# Reading a binder interface on the peptidase HycI

One phenylalanine gives this site its character. It sits on a helix of the target, hydrogenase maturation peptidase HycI from an unclassified Candidatus Bathyarchaeota, and it offers a binder a broad, greasy, aromatic surface. Around it lie more hydrophobic side chains and several acidic ones.

Target sequence: MMDSSLELHDQLYAWLKGCQRLVVIGIGNPLRGDDAIGLKVIQKLSRKIPENVRLLECGVIPENYFSKIEEFKPTHVLMIDAAHLNGEAGASRLISIEEIAGTALSTHTLPLSFLAEIIKQNIGADVKLLGIQPESVEFKEGLSPKLQEASRKIADLVMKVIKESFQDTASNEIRAKRFSC

Starting binder sequence: MRARSLRARDELRRAFRDLVRRVREMGIDPDAPDFDALDLDDPEELFAALFRYFRIVFAQMIRQGLDLEPEILRLFRRPFRRLRVYKEALRAQ

Folding the sequences together gives this model.
């Protein structure tokens, strides 16, 4: 029986199987409490990131980074943002492009589902949202205590999966068939 | 400019004009950039302009209390596709 963090780990790992180049974009508003969660996760990822991974702290207008995303020529784009998951604060889930419209917060002026479609259509990357359930998005700086803890746990999990995924790719050529997602 | 690129540019201009017209027909009349005045030889600026127009239209839809999100998303699909085709045509030159 897997707990929720193990399920997220396995979902991310399966999705990143065969990933050549990854862009991770952090989305959020640092003046709206837990709506800053995507930015905080990105900020915690910065140490020792592989060369084939690019981190973009996009803020509230992620579409302004479209050219920077395209220049990296990613095969995969992971968006990280607050989302309504109907769960406890800090819960997280990997969300397919088809489901983004029903789960992403509408505090941004451009729907993330539209940005994801345009990225897929124009760059050809596979796009998913890592949605994180906020507790409060009131006008204030700083995450709630629950989301501060969640940001650390999620960043550690994402970093772990990134390292596992790019250690298992062609640069090593040592592959035991354990699980193919 | 090669003939393929000229055709793609003409189709892009038509898509922009149709987009502005159809947005207005839906009762949304935002202050929008003049797409005919943009430098059509700079696809990155064209993407930025189209994203900005989308934000303006979407914000105006919300301020007017209109429930037209699916329609707005559908209207913007064609211009973004035509812009991609034009950008690819320019790269092939």
């Amino acid at each position: 029986m897997m707990d929720s963090s193990l399920e997220l780990h396995d979902q991310l790992y399966a999705w990143l199987k065969g990933c050549q180049r990854l862009v991770v974009i952090g989305i959020g508003n640092p003046l709206r409490g837990d709506d800053a969660i995507g930015l905080k996760v990105i900020q915690k990822l910065s140490r020792k990131i592989p060369e084939n991974v690019r981190l973009l702290e996009c803020g509230v207008i992620p579409e302004n980074y479209f050219s920077k995303i395209e220049e990296f020529k990613p095969t995969h784009v992971l968006m990280i943002d607050a989302a309504h998951l109907n769960g406890e604060a800090g819960a997280s889930r990997l969300i397919s492009i088809e489901e983004i419209a029903g789960t992403a917060l509408s505090t941004h002026t451009l729907p993330l589902s539209f940005l994801a479609e345009i990225i897929k259509q124009n760059i050809g990357a596979d796009v998913k949202l890592l949605g994180i359930q906020p507790e409060s998005v009131e006008f204030k700086e700083g995450l709630s205590p629950k989301l501060q803890e969640a940001s650390r746990k999620i960043a550690d999990l994402v970093m772990k999966v990134i390292k596992e995924s790019f250690q298992d790719t062609a640069s090593n050529e040592i592959r035991a068939k354990r699980f193919s997602c | 400019m090669r003939a393929r690129s000229l055709r793609a540019r003409d189709e892009l201009r038509r898509a922009f004009r149709d987009l502005v017209r159809r947005v207005r027909e839906m009762g949304i009349d935002p202050d929008a950039p003049d797409f005919d005045a943009l430098d059509l030889d700079d696809p990155e600026e064209l993407f930025a302009a189209l994203f900005r127009y989308f934000r303006i239209v979407f914000a105006q839809m919300i301020r007017q209390g209109l429930d037209l999100e699916p329609e707005i998303l559908r209207l913007f699909r064609r211009p973004f596709r035509r812009l991609r085709v034009y950008k690819e045509a320019l790269r092939a030159q």

That phenylalanine is the target's Phe114. In the starting design, a 93-residue helical minibinder, Phe54 on helix 2 and Leu73, Phe76 and Phe80 on helix 3 all rest against it. Nearby, the binder's Phe51 reaches the target's Phe66, Leu115 and Ile118, while its Arg55 and Lys87 pair with the target's Glu63 and Glu70. Everything below, structures and outcomes alike, comes from computation and not from experiment. Each round tests one or more mutations against the template, the best design so far.

## Round 1: alanine 49 to isoleucine

Ala49 lies on helix 2 of the binder and has no steady contact with the target. The mutation puts a larger hydrophobic side chain there.

The alanine 49 to isoleucine variant's predicted grip on the target is about as tight as before, so the template stays as it is. Ile49 finds no steady contact either. The binder's Glu44 gains a hydrogen bond to the target's Ser67, with no visible benefit. A side chain that doesn't meet the target has little direct way to help.

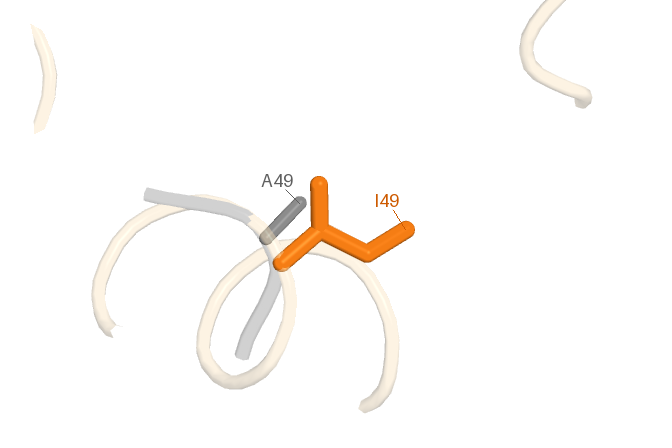
Alanine 49 to isoleucine, old side chain gray and new one orange, with no target residue (these are blue in the close-ups) near enough to be drawn. Each close-up shows one of several predicted models, with close polar atoms joined by dashes; the text follows the consensus of the predictions, so the two can differ.

## Round 2: leucine 73 to phenylalanine

Leu73, on helix 3 of the binder, rests on the target's Phe114. The mutation swaps a branched aliphatic side chain for a larger aromatic one.

After leucine 73 to phenylalanine, the predicted affinity for the target is higher, and Phe73 joins the template. It still covers the target's Phe114 and now also meets Pro111 and Ser113. The likely reason is size: the bigger ring covers more of this hydrophobic patch.

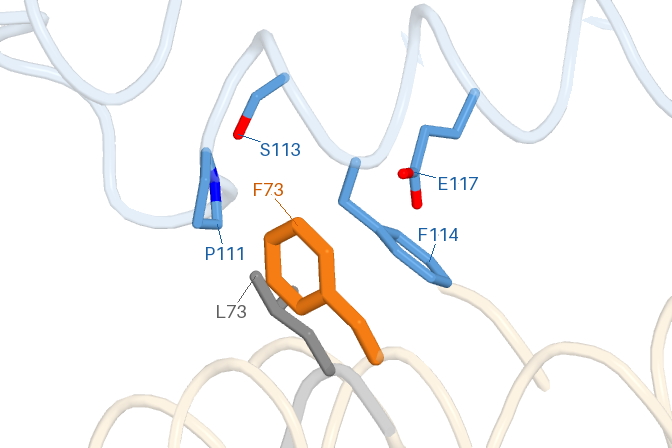
Leucine 73 to phenylalanine, with the target's Pro111, Ser113, Phe114 and Glu117.

## Round 3: positions 47, 55 and 80

Three mutations arrive together: phenylalanine 47 to histidine, arginine 55 to glutamine, and phenylalanine 80 to leucine. On helix 2, Phe47 touches the target's Phe66, and Arg55 forms a salt bridge with Glu63 while lying against Leu110. On helix 3, Phe80 covers the target's Phe114 and Ile118, and its backbone hydrogen-bonds to Asn122.

In terms of binding the target, the trio presumably makes the binder far inferior to the template, which is kept. The model can't place this variant reliably, so there are no new contacts to read. Two aromatic rings and a charge partner for Glu63 go at once, and the blame can't be divided among them.

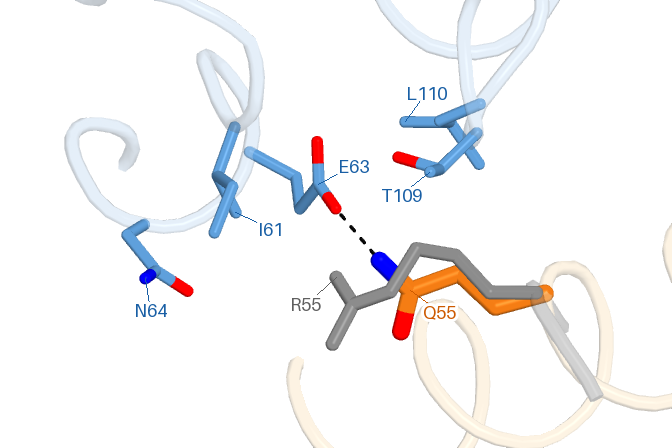
Arginine 55 to glutamine, with the target's Ile61, Glu63, Asn64, Thr109 and Leu110.

## Round 4: positions 58 and 84

Here phenylalanine 58 becomes histidine and arginine 84 becomes lysine. Phe58, on helix 2, touches the target's Pro111; Arg84, on helix 3, lies against Asn122.

The double variant's predicted grip on the target is tighter than before, and both mutations enter the template. Yet His58 still meets Pro111 and Lys84 still meets Asn122, so the contacts don't explain the gain. Both changes are conservative in one sense: histidine keeps an aromatic ring, and lysine keeps the positive charge.

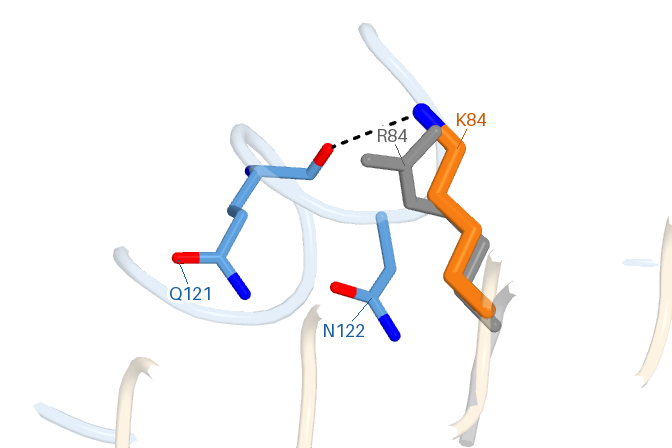
Arginine 84 to lysine, with the target's Gln121 and Asn122.

## Round 5: positions 73 and 84

Phenylalanine 73 becomes serine and lysine 84 becomes histidine. Phe73 currently covers the target's Pro111, Ser113 and Phe114, while Lys84 touches Asn122.

After this pair of mutations, the predicted affinity for the target is lower, and the template stands. Ser73 keeps only Phe114, and His84 keeps Asn122. The binder's Glu88 also comes close to the target's Glu70, a pairing of like charges. Serine is probably too small and polar to replace the ring, though His84 may share the cost.

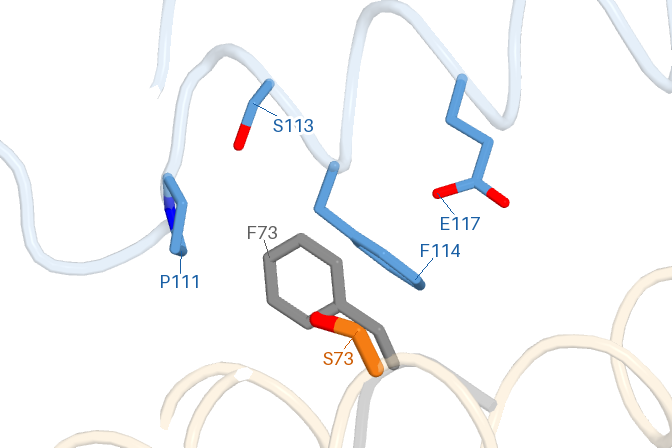
Phenylalanine 73 to serine, with the target's Pro111, Ser113, Phe114 and Glu117.

## Round 6: phenylalanine 51 to leucine

Phe51 sits on helix 2 of the binder, against the target's Glu63, Phe66, Leu115 and Ile118. Leucine stays hydrophobic but gives up the ring.

In terms of binding the target, phenylalanine 51 to leucine presumably makes the binder far inferior to the template, so Phe51 remains. The variant has no trustworthy predicted placement. As this is a single mutation, the loss belongs to it: leucine is probably too small to fill the space the ring occupies.

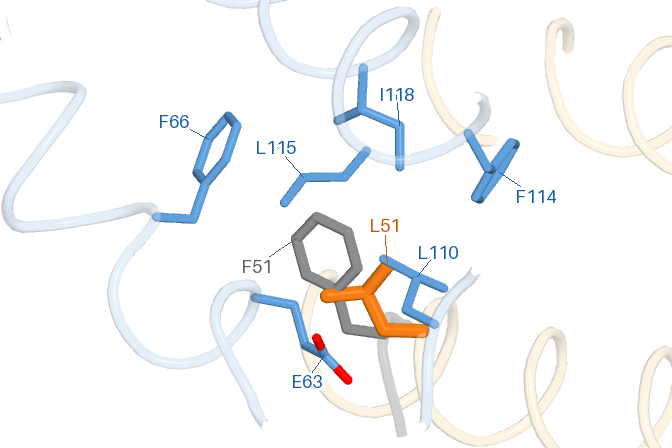
Phenylalanine 51 to leucine, with the target's Glu63, Phe66, Leu110, Phe114, Leu115 and Ile118.

## Round 7: phenylalanine 54 to isoleucine

One helical turn along, Phe54 lies against the target's Leu110, Pro111 and Phe114. Isoleucine is again hydrophobic, but not aromatic.

The phenylalanine 54 to isoleucine variant's predicted grip on the target is far looser than before, and the mutation is dropped. Ile54 still touches Leu110 and Phe114 but loses Pro111. The flat ring seems to suit this surface better than a branched chain does.

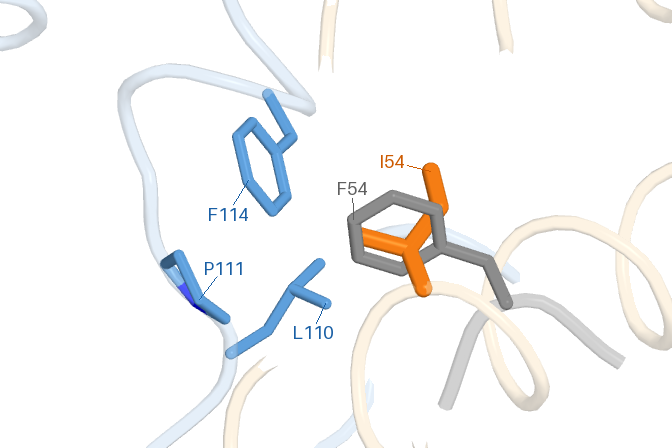
Phenylalanine 54 to isoleucine, with the target's Leu110, Pro111 and Phe114.

## Round 8: positions 51, 73 and 80

Phenylalanine 51 to leucine returns, now with phenylalanine 73 to leucine and phenylalanine 80 to tyrosine. Phe51 and Phe73 have the contacts already described; Phe80 covers the target's Phe114 and Ile118, with its backbone bonded to Asn122.

After these three mutations, the predicted affinity for the target is far lower, and none is kept. No reliable placement emerges. The leucine at 51 is enough to account for a large loss, so the other two can't be judged here.

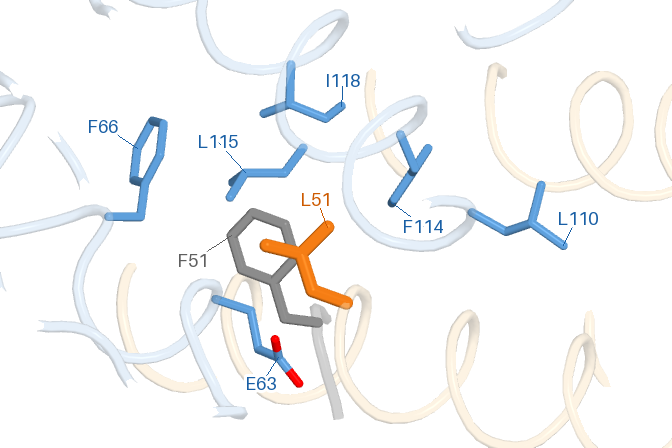
Phenylalanine 51 to leucine, with the target's Glu63, Phe66, Leu110, Phe114, Leu115 and Ile118.

## Round 9: positions 73 and 80

Phenylalanine 73 becomes asparagine and phenylalanine 80 becomes tyrosine. Both old rings lie on the target's Phe114, Phe73 also meeting Pro111 and Ser113, and Phe80 also meeting Ile118.

In terms of binding the target, the pair presumably makes the binder far inferior to the template, which carries on unchanged. The model again fails to settle on a placement. Both mutations bring polar groups to a largely hydrophobic patch, a plausible cause, but their shares can't be separated.

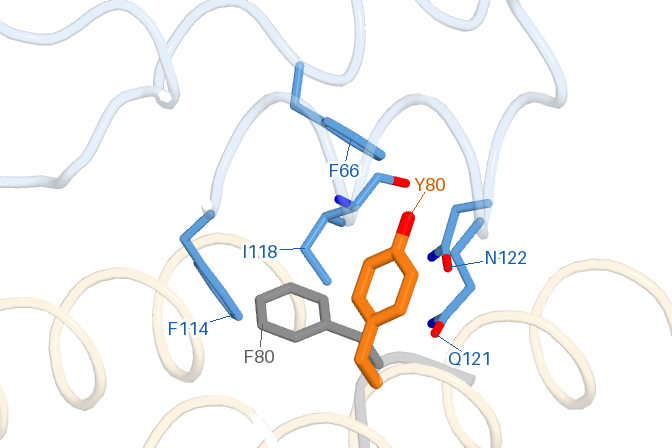
Phenylalanine 80 to tyrosine, the variant laid onto the earlier design's pose, with the target's Phe66, Phe114, Ile118, Gln121 and Asn122.

## Round 10: arginine 55 to leucine

Arg55, on helix 2, pairs with the target's Glu63 and lies against Thr109 and Leu110. Leucine keeps some of the bulk but none of the charge.

The arginine 55 to leucine variant's predicted grip on the target is looser than before, so Arg55 stays. Leu55 touches Leu110 and Pro111. The binder's Arg52 takes over the salt bridge to Glu63, but Phe51 loses Phe66 and Phe54 loses Leu110. The replacement charge pair apparently doesn't make up for the disturbance around it.

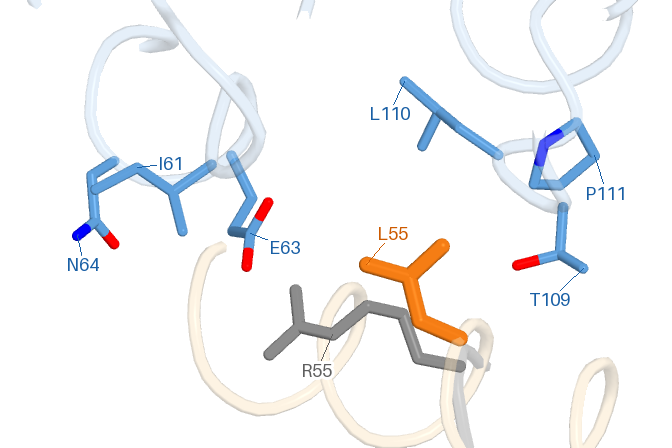
Arginine 55 to leucine, with the target's Ile61, Glu63, Asn64, Thr109, Leu110 and Pro111.

## Round 11: positions 44, 51 and 84

Glutamate 44 becomes asparagine, phenylalanine 51 becomes leucine, and lysine 84 becomes isoleucine. Glu44, on helix 2, hydrogen-bonds to the target's Ser67 but sits close to the like-charged Glu71. Phe51 fills its usual hydrophobic spot, and Lys84 touches Asn122.

After these mutations, the predicted affinity for the target is far lower, and the template is retained. There is no dependable placement to inspect. Leucine 51 alone was already very costly, so this round says little about positions 44 and 84.

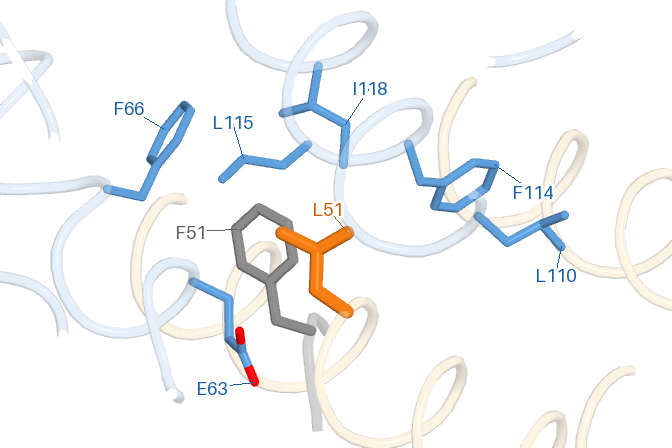
Phenylalanine 51 to leucine, with the target's Glu63, Phe66, Leu110, Phe114, Leu115 and Ile118.

## Round 12: positions 44, 51 and 54

Glutamate 44 to asparagine comes with phenylalanine 51 to tryptophan and phenylalanine 54 to tyrosine. The last two keep an aromatic ring at each position but enlarge the side chain.

In terms of binding the target, the trio presumably makes the binder far inferior to the template, and all three are discarded. Asn44 keeps the bond to Ser67. Trp51 gains a hydrogen bond to Glu63 and touches Leu110 and Phe114, but loses Phe66; Tyr54 loses Leu110. Extra bulk may fit poorly here, even where it adds contacts.

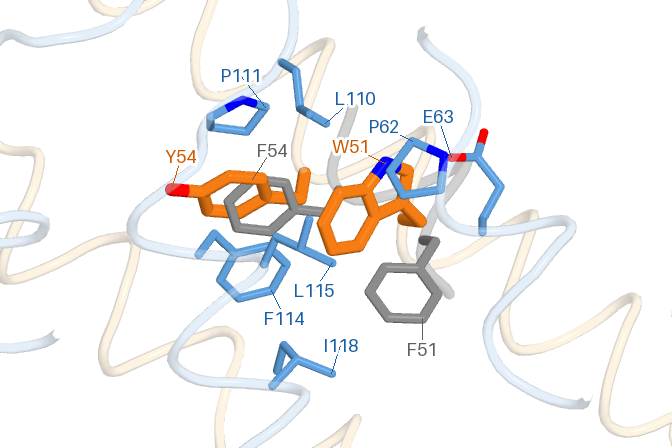
Phenylalanine 51 to tryptophan and phenylalanine 54 to tyrosine, with the target's Pro62, Glu63, Leu110, Pro111, Phe114, Leu115 and Ile118.

## Round 13: positions 44, 51 and 81

Glutamate 44 becomes valine, phenylalanine 51 becomes leucine, and arginine 81 becomes tyrosine. Glu44 holds the target's Ser67, Phe51 sits among the hydrophobic residues, and Arg81, on helix 3, only grazes Gln121 and Asn122.

The triple variant's predicted grip on the target is far looser than before, and the template holds. Once more the placement is unreliable. Leucine 51 recurs and could explain the loss by itself; valine 44 also can't make the side-chain hydrogen bond to Ser67.

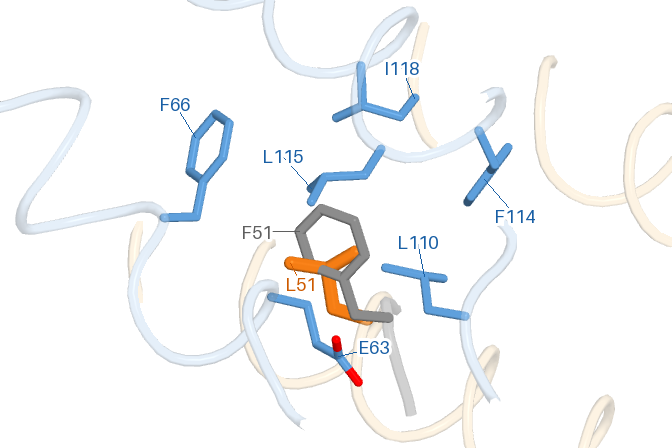
Phenylalanine 51 to leucine, with the target's Glu63, Phe66, Leu110, Phe114, Leu115 and Ile118.

## Round 14: lysine 84 to tyrosine

Lys84, on helix 3, touches the target's Asn122. Tyrosine brings a ring and a hydroxyl but no positive charge.

After lysine 84 to tyrosine, the predicted affinity for the target is lower, and Lys84 stays. Tyr84 actually gains a hydrogen bond to Glu70, and the binder's Arg91 forms a salt bridge with it. Against that, the backbones of Arg77 and Phe80 lose their hydrogen bonds to Gln121 and Asn122. The bulkier ring may be what disturbs helix 3.

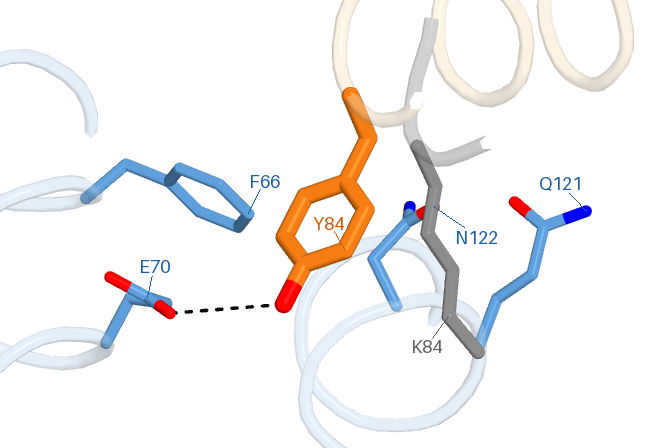
Lysine 84 to tyrosine, with the target's Phe66, Glu70, Gln121 and Asn122.

## Round 15: positions 11, 44 and 85

Glutamate 11 becomes arginine, glutamate 44 becomes aspartate, and valine 85 becomes glutamate. Glu11, on helix 1, and Val85, on helix 3, have no steady contact with the target; Glu44 bonds to Ser67.

In terms of binding the target, the trio presumably makes the binder superior to the template, and all three are carried forward. Asp44 keeps its bond to Ser67, though it now sits near both Glu70 and Glu71. The binder's Arg91 gains a salt bridge with Glu70, an attraction that may contribute. Which mutation matters most is unknown.

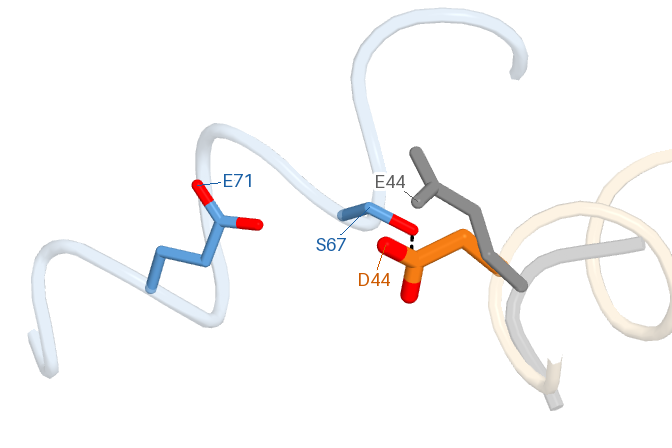
Glutamate 44 to aspartate, with the target's Ser67 and Glu71.

## Round 16: arginine 2 to serine

Arg2 lies in the loop at the start of the binder, away from the target. Serine removes its length and its charge.

The arginine 2 to serine variant's predicted grip on the target is looser than before, so Arg2 is kept. Ser2 makes no contact, and Lys84 even gains a hydrogen bond to the backbone of the target's Gln121. The contacts offer no explanation.

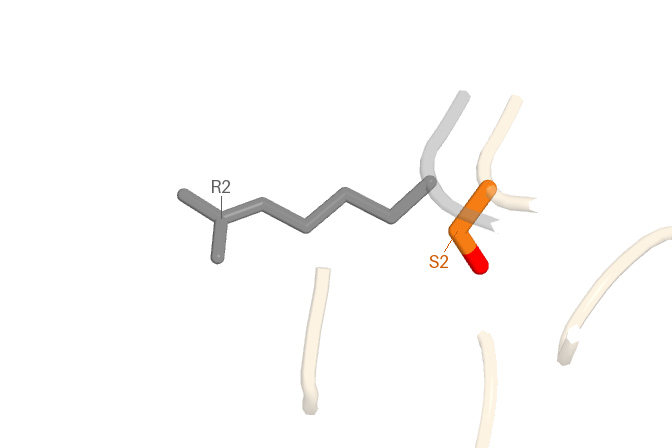
Arginine 2 to serine, with no target residue near enough to be drawn.

## Round 17: positions 62, 68 and 86

Isoleucine 62, leucine 68 and tyrosine 86 all become valine. None of the three old side chains has a steady contact with the target.

After these mutations, the predicted affinity for the target is far lower, and the template remains. The whole binder shifts: Phe51 loses Phe66, and Phe73 loses Pro111. Val68 only brushes Leu110. All three side chains shrink, which may weaken packing within the binder itself, though the contacts can't confirm it.

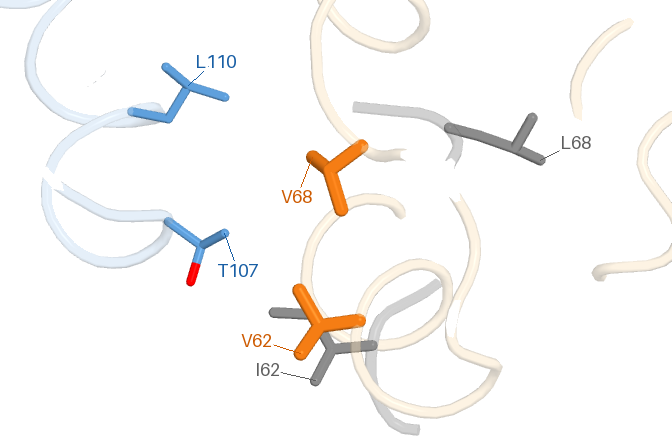
Isoleucine 62 to valine and leucine 68 to valine, the old binder laid onto the new pose, with the target's Thr107 and Leu110.

## Round 18: positions 52 and 73

Arginine 52 becomes glutamine and phenylalanine 73 becomes methionine. Arg52, on helix 2, has no steady contact in the template, whereas Phe73 covers the target's Pro111, Ser113, Phe114 and Glu117.

In terms of binding the target, the pair presumably makes the binder inferior to the template, and neither mutation is adopted. Met73 keeps only Phe114, and Arg91 loses its salt bridge with Glu70. A flexible chain probably covers the patch less well than a ring, but glutamine 52 may also play a part.

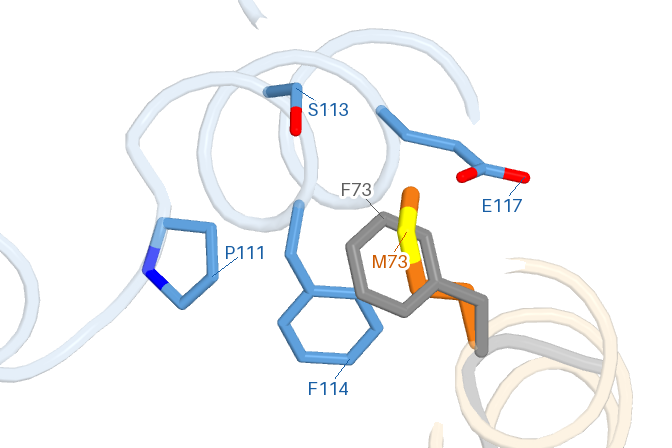
Phenylalanine 73 to methionine, with the target's Pro111, Ser113, Phe114 and Glu117.

## The best design

The best design is the template from round 15. It differs from the start by Arg11, Asp44, His58, Phe73, Lys84 and Glu85, and its predicted binding is far better.

Final binder sequence: MRARSLRARDRLRRAFRDLVRRVREMGIDPDAPDFDALDLDDPDELFAALFRYFRIVHAQMIRQGLDLEPEIFRLFRRPFRRLKEYKEALRAQ

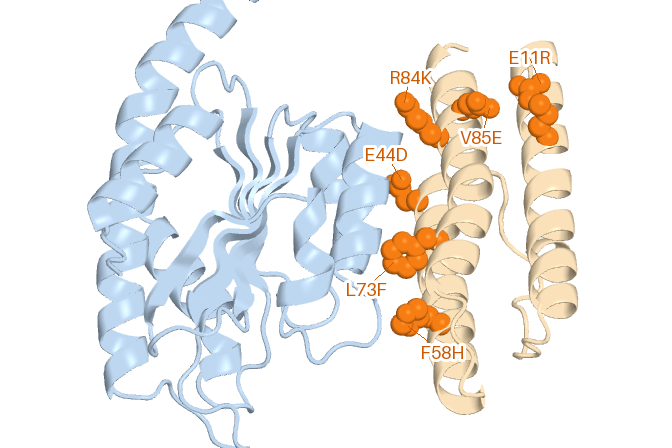
The whole final complex, target pale blue and binder pale orange, with the side chains that differ from the start as orange spheres.

## What this target wants from a binder

The predictions favor an aromatic core built around the target's Phe114. Binder positions 51 and 54 want phenylalanine: leucine at 51 and isoleucine at 54 each cost a great deal alone, and the larger tryptophan and tyrosine fared no better, though they were tried together. Position 73 also favors phenylalanine. It improved on leucine by itself, while serine, asparagine and methionine all appeared in weaker designs, each with a partner mutation. Phe80 looks worth keeping, but its replacements never came alone. Phe76 also touches Phe114 and was never varied.

Around that core, the target's acidic residues favor positive charge. Arg55 faces Glu63, and losing it is predicted to hurt; Lys87 and Arg91 face Glu70, though neither was tested directly. Lysine suits position 84 better than tyrosine does. At position 44, a short acidic side chain that bonds to Ser67 is compatible with the best design, despite its like-charged neighbors.

What to avoid is trimming or swapping the central rings, adding polar groups among them, and assuming that a new contact means a better binder. Residues far from the target deserve care too: changes at position 2, and jointly at 62, 68 and 86, are predicted to weaken binding without touching the interface directly.